The target is an NADH-quinone oxidoreductase from an unclassified Candidatus Omnitrophota bacterium, and the chain shown may be just one domain of it. Its binding site combines an exposed strand edge, a neighbouring helical surface and several loops.

Target sequence: MRTNEIFMAIKTDFPEARQEEETGAVIIPKESLLKITQYLKNHRLAFDNLHCITAIDRAERVELAYTLYSISEHHGITLKIYLTAGEENVASLAELWKSANWLEREVYDLFGVIFLNHPDLRRILNPYDWKGHPLRKSYSHPEVSIKPRL

Starting design, a 78-residue minibinder: SDEDENLRIDFDVSVEEDEDGDYVLKIDSLMYLVEDDEEEFLSRLPVEVYFKKEEDAEKAKEIVEKIYENANKRYRKQ

Predicted complex (target, then binder):
């Protein structure tokens, strides 16, 4: 299916969805992410691959873009959500795609986004006892201090 | 977990000026599970962080480079 056809299918059942004209990305409320991704993974649309999450910090908010593919149907879509300051949380997709497990830990570690119901949400880059999230604009750590763990 | 101990993270970090005169820190991160010279691709995480000042973006680049370098050193030690 073409990107516009996928968007129209989403729009039919999720009227809150909008399409970004320049990129074709489908913008959705974060509260709809799990339901829409479950819808996309069904056998008809067959989105069986979460290729990447792109994290974009534009000062006032974090944007997460989920690039999904169907290997079998040879089509793709990008879903985009916005996380506002003080509300940086969203449902985990680790139940749907194995790659989400590691991606979400990396985003959590760097940005402090909480992935609700993630099976093991902990740092993967910084040491477990590290304080703060280095890519948040409120991060005040003056320099990276990497101490031996053992 | 045991799977974390076999991770390899390939990364690239850069600072670019965009059309609007903002400075963009870009990270491209690829994570693999490595076992006996075989590897399984796990995930890709592109990151963009926007700054008004070049010096702030360059400081963030140095921090991120250290974070990723040190994480890889820990995982490769087994």

All structures and binding outcomes here are computed predictions, with nothing measured.

At the start, the binder's third strand pairs with the target's backbone at Ala55 and Asp57, while its side chains reach the target's Trp102, Leu103, Val107 and Phe111. The binder's helix lies along the target's loops at Leu125, Pro134 and Leu135. Each round applies one or more mutations to the running best, which is initially this starting design.

Should we worry that L42M might wreck binding? No, the prediction leaves binding about where it was. Leu42, on the binder's third strand, rests against the target's Trp102. Methionine, also hydrophobic but more flexible, keeps that contact and reaches the target's Lys98. The binder's Leu33 now meets Trp102 too, while its Glu40 loses a salt bridge to Lys98. These changes may offset one another, and leucine stays.

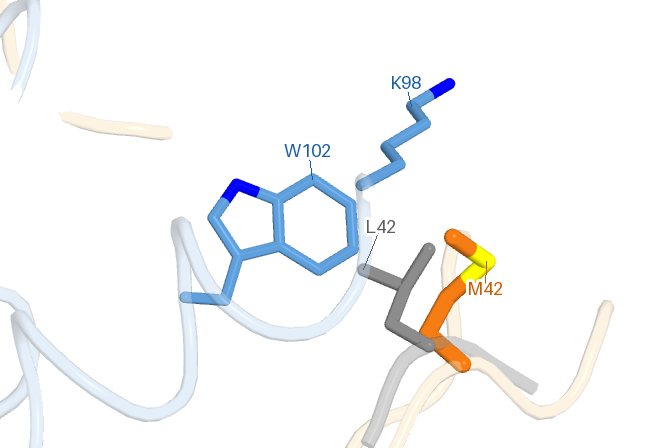
L42M beside the target's Lys98 and Trp102, with the old side chain gray, the new one orange and target residues blue. Throughout, dashed lines are the polar contacts of just the one model drawn; the text goes by what most predictions agree on, which may be fewer bonds.

How should K66Y rank against the running best? Level with it in predicted binding. Lys66, on the binder's helix, has no lasting contact with the target, whereas tyrosine lays its ring against the target's Pro148. Aromatic rings often pair well with proline, but this contact outside the main site seems to add little. The mutation is set aside.

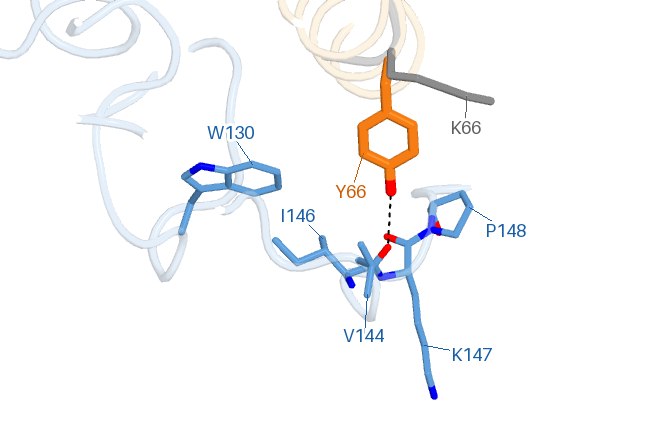
K66Y with the target's Trp130, Val144, Ile146, Lys147 and Pro148.

Should S29N+R44L be considered a gain-of-binding variant? No, it suffers a large predicted loss and is discarded. On the binder's second strand, Asn29 keeps the hydrogen bond that serine makes to the target's Glu106. On the third strand, Leu44 only grazes the target's His51, Cys52, Ile53 and Leu103, as arginine does. The binder's Met31 loses contact with the target's Trp102, but that hardly explains so large a drop, and the blame cannot be assigned to either mutation alone.

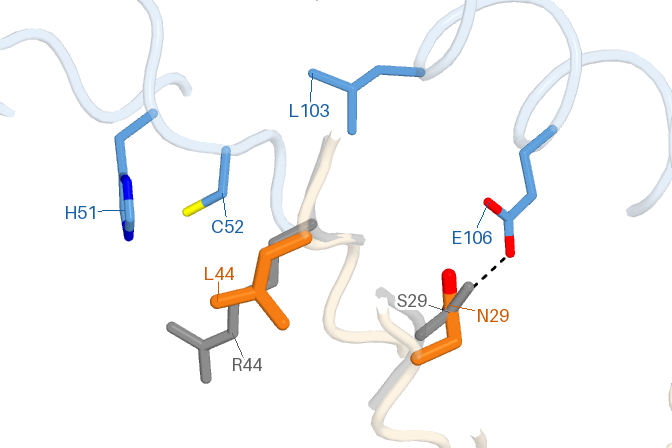
S29N+R44L with the target's His51, Cys52, Leu103 and Glu106.

What does E48Q+F51Y do to the strength of the complex? It is predicted to strengthen it, and this variant becomes the running best. Both positions lie on the binder's third strand. Like glutamate, Gln48 makes backbone hydrogen bonds with the target's Ala55 and Asp57 and leans on its Ile56. Phe51 skims the target's Lys137, and Tyr51 skims both that residue and Leu135. Removing a negative charge near Asp57 could help, as could the added hydroxyl, but the contacts change too little to say, and neither mutation is tested alone.

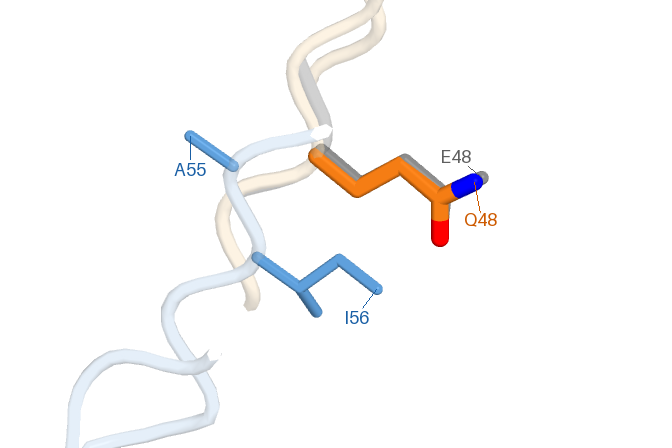
E48Q with the target's Ala55 and Ile56.

Does P46K bring about stronger binding than that of the running best? Yes, stronger binding is predicted, and Lys46 is carried forward with Gln48 and Tyr51. Pro46, on the binder's third strand, touches the target's Cys52 and Thr54 and forms a backbone hydrogen bond with its Ala55. Lysine keeps all of this and adds a backbone bond to the target's Ile53, which the binder's Arg44 now pairs with as well.

Proline has no backbone NH to donate, so it can interrupt pairing between strands. The gain therefore probably comes from restoring that donor and extending the pairing, more than from lysine's charge.

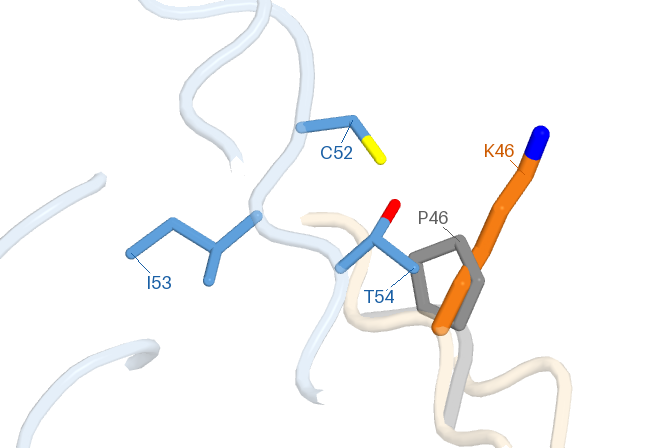
P46K with the target's Cys52, Ile53 and Thr54.

Is there reason to fear that S1D+I67T will harm binding? No, modelled binding holds steady, and the pair is not adopted. The binder's first residue stays clear of the target as either serine or aspartate. On the binder's helix, Ile67 touches the target's Leu125, Asn126 and Pro134, while the smaller, more polar threonine keeps only Leu125. The binder's Tyr68 also settles against the target's Glu106, which may compensate.

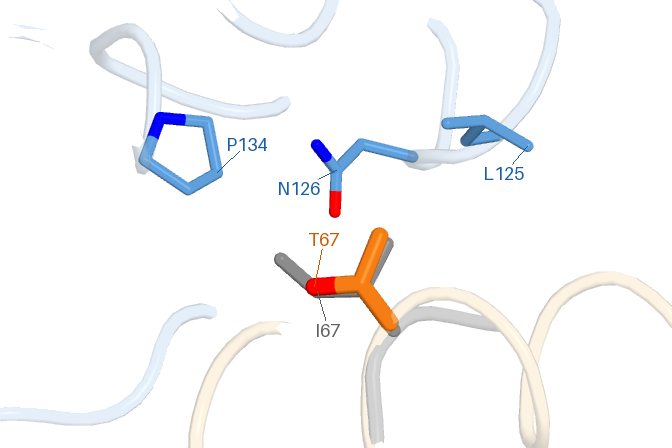
I67T with the target's Leu125, Asn126 and Pro134.

Where does D20E+Y75N stand against the running best? The prediction puts them level, so neither mutation is kept. Position 20, in a binder loop, does not engage the target with either acidic side chain. Tyr75, late in the binder's helix, hydrogen-bonds to the backbone of the target's Ile124, and the shorter asparagine loses that link. The bond appears dispensable, perhaps because water can satisfy the same backbone group.

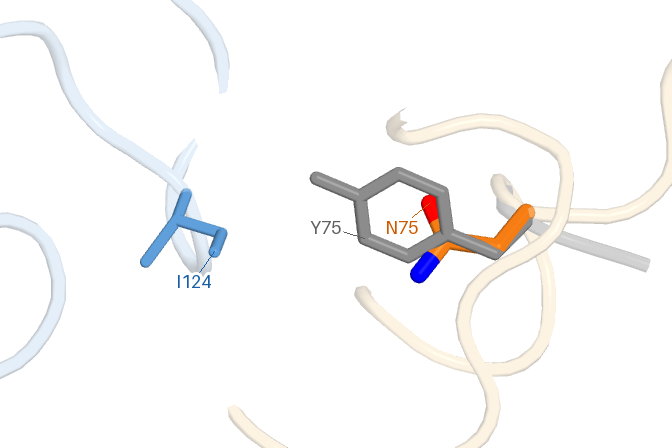
Y75N with the target's Ile124.

Does S1D on its own count as a gain-of-binding mutation? No, it is neutral in the model and is left behind. Where serine has no regular contact, aspartate at the binder's tip just brushes the target's Arg122. The charges are complementary, but a fleeting encounter at an exposed chain end is probably worth little.

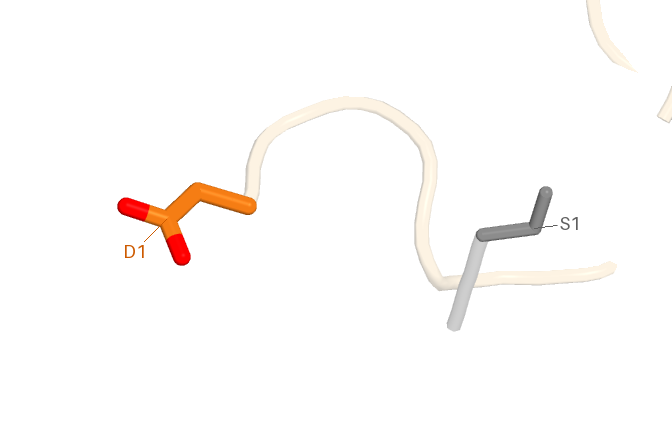
S1D, with the old binder laid onto the new pose and no target residue near enough to draw.

What does I67T alone do to the strength of the complex? Nothing notable is predicted, and isoleucine remains. Threonine again holds on to the target's Leu125 while giving up Asn126 and Pro134, and this time the binder's Ile63 picks up the target's Pro142. Both variants with Thr67 suggest that this part of the helix can manage with a smaller side chain.

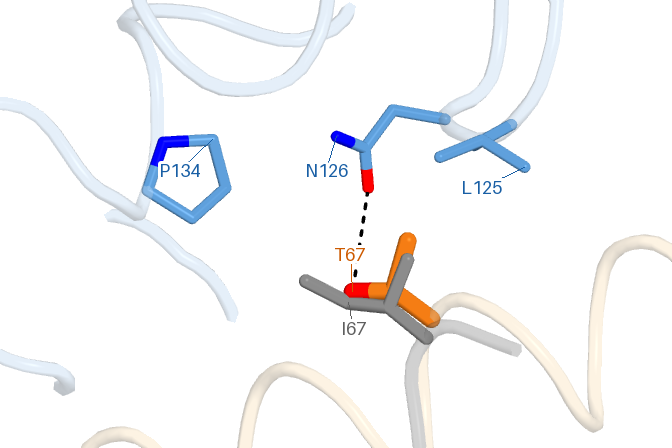
I67T with the target's Leu125, Asn126 and Pro134.

Does S29F produce stronger binding than the running best? No, predicted binding weakens, and the mutation is rejected. The binder's Ser29 hydrogen-bonds to the target's Glu106. Phenylalanine cannot, and instead lies against the target's Leu110 and Leu125. The binder's Tyr68 loses both its own hydrogen bond to Glu106 and its contact with Leu125. New contacts from the binder's Met31 to Glu106 and from its Tyr75 to the target's Ile124 do not make up the difference.

The bulky ring probably crowds Tyr68 and leaves the target's carboxylate short of polar partners. A hydrogen bond at position 29 is no guarantee, though, since the earlier variant with Asn29 retains one and still fares poorly.

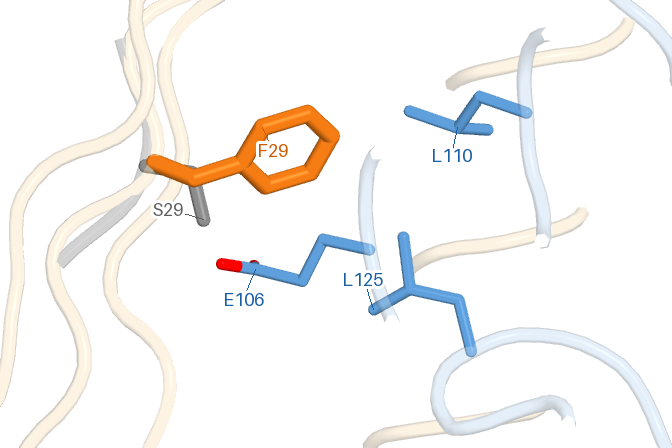
S29F with the target's Glu106, Leu110 and Leu125.

Should we be concerned that R44H might spoil binding? No, it seems to leave predicted binding alone, and it is not carried forward. In the running best, the binder's Arg44 sits against the target's Cys52 and pairs with the backbone of its Ile53. Histidine does both, so arginine itself appears unnecessary. That does not mean any residue will do, because Leu44 was tried only alongside S29N and before this pairing formed.

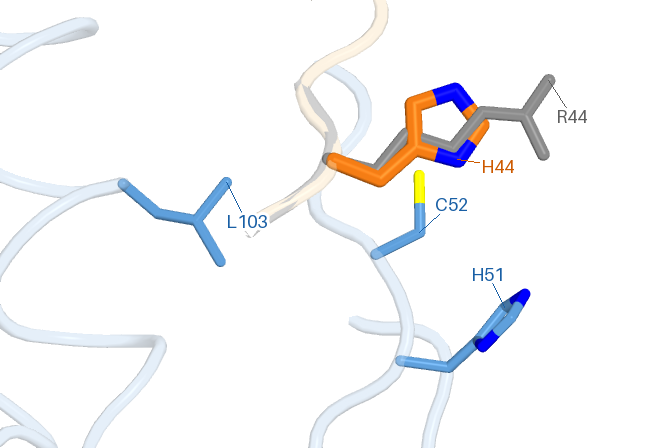
R44H with the target's His51, Cys52 and Leu103.

How should L45N be ranked against the running best? Below it in predicted binding, so leucine is retained. Leu45, on the binder's third strand, nestles among the target's Ile53, Leu103, Glu106 and Val107. Asparagine stays in touch with Leu103 and Glu106, even hydrogen-bonding to the latter, but loses Ile53 and Val107. The binder's Arg44 also loses its backbone bond to Ile53, and its Ile67 slips off the target's Asn126. A polar amide apparently suits this largely hydrophobic pocket poorly, and the new hydrogen bond does not repay the lost packing.

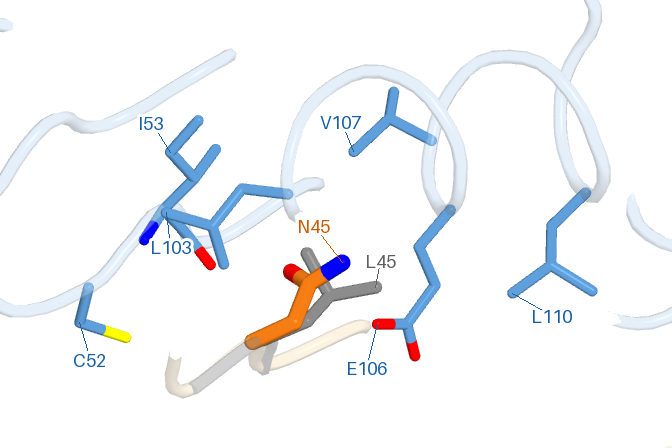
L45N with the target's Cys52, Ile53, Leu103, Glu106, Val107 and Leu110.

Should D4L be regarded as a gain-of-binding variant? No, its computed effect is neutral, and aspartate stays. Asp4, in the binder's opening loop, forms salt bridges with the target's Arg105 and Arg122. Leucine makes no persistent contact, and the bridge from the binder's Glu40 to the target's Lys98 disappears too. Exposed charges are well solvated even without a partner, which may be why losing these pairs costs so little.

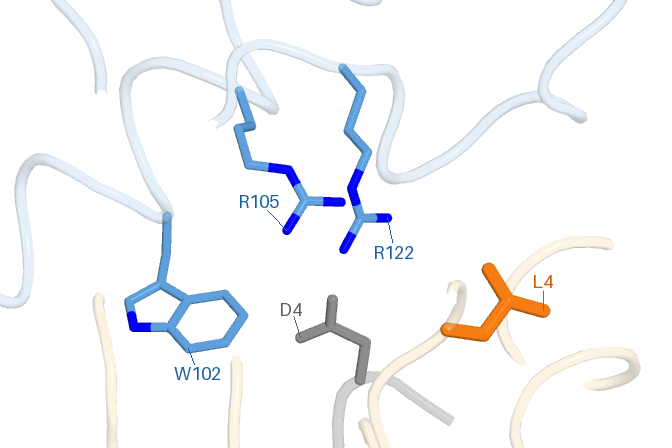
D4L with the target's Trp102, Arg105 and Arg122.

What effect does E65Q have on the strength of the complex? None of note in the prediction, so it is dropped. Neither glutamate nor glutamine at this position on the binder's helix engages the target. This is the same chemical swap as E48Q, but here it removes a charge away from the contact surface.

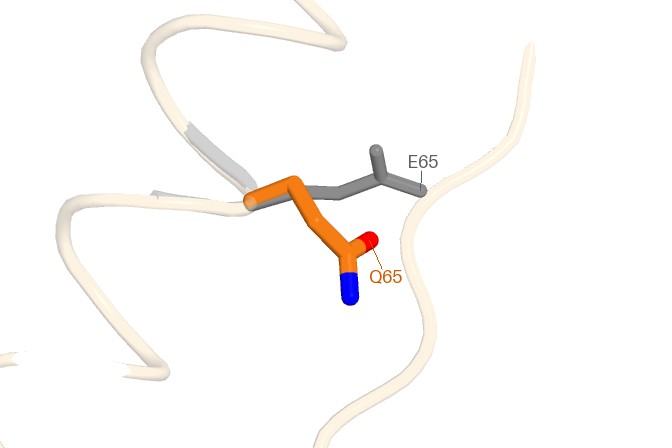
E65Q, with no target residue close enough to be drawn.

Does K26Y lead to stronger binding than the running best? No, modelled binding matches it, and lysine is kept. Position 26, on the binder's second strand, makes no stable contact with the target before or after the mutation. The aromatic ring presumably has no target surface within reach.

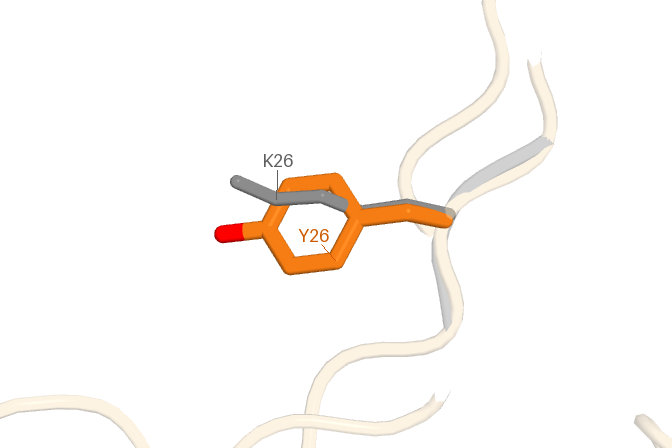
K26Y, with no target residue near enough to show.

Need we worry that V13I might damage binding? No, predicted binding is essentially unchanged, and the mutation is not taken up. Valine and isoleucine are both branched, hydrophobic residues that suit a strand, and neither contacts the target from this spot on the binder's first strand.

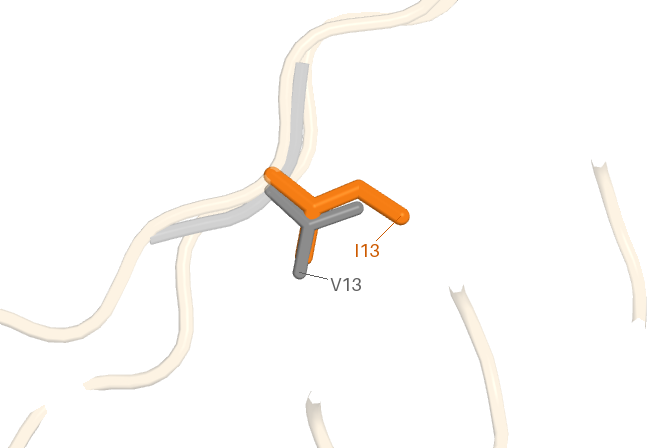
V13I, with no target residue in drawing range.

The best design overall is the starting sequence with P46K+E48Q+F51Y. It is predicted to bind better than the start, and its interface is modelled with confidence.

Final design: SDEDENLRIDFDVSVEEDEDGDYVLKIDSLMYLVEDDEEEFLSRLKVQVYYKKEEDAEKAKEIVEKIYENANKRYRKQ

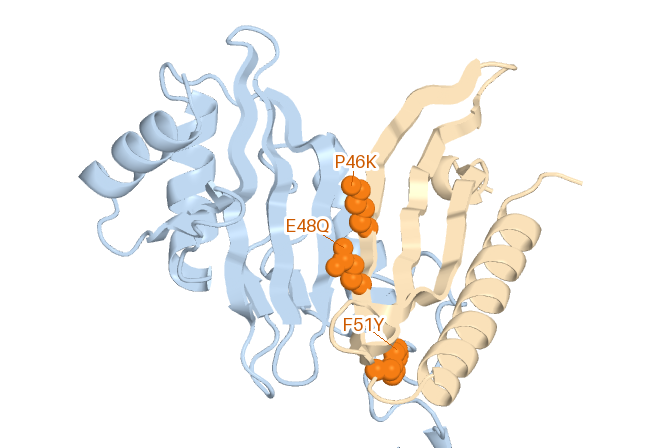
The whole final complex, with the target pale blue, the binder pale orange and the side chains that differ from the start as orange spheres.

The predictions favor a binder whose strand, at positions 44 to 50, pairs without interruption along the target's Ile53, Ala55 and Asp57. Position 46 should offer a backbone NH, as lysine does, and position 45 a hydrophobic side chain such as leucine for the pocket lined by the target's Ile53, Leu103 and Val107. Gln48 and Tyr51 are favored as a pair. Small, polar Ser29 and nearby Tyr68 supply hydrogen bonds to the target's Glu106.

The binder's Met31, Val47 and Val64 cover the target's Trp102, Phe111 and Leu135 respectively, though their importance is untested. Binder positions 4, 42, 67 and 75 tolerate the substitutions tried, and mutations away from the interface bring no predicted gain. What the predictions advise against is proline at 46, a polar amide at 45, a bulky aromatic at 29, and the combination S29N+R44L.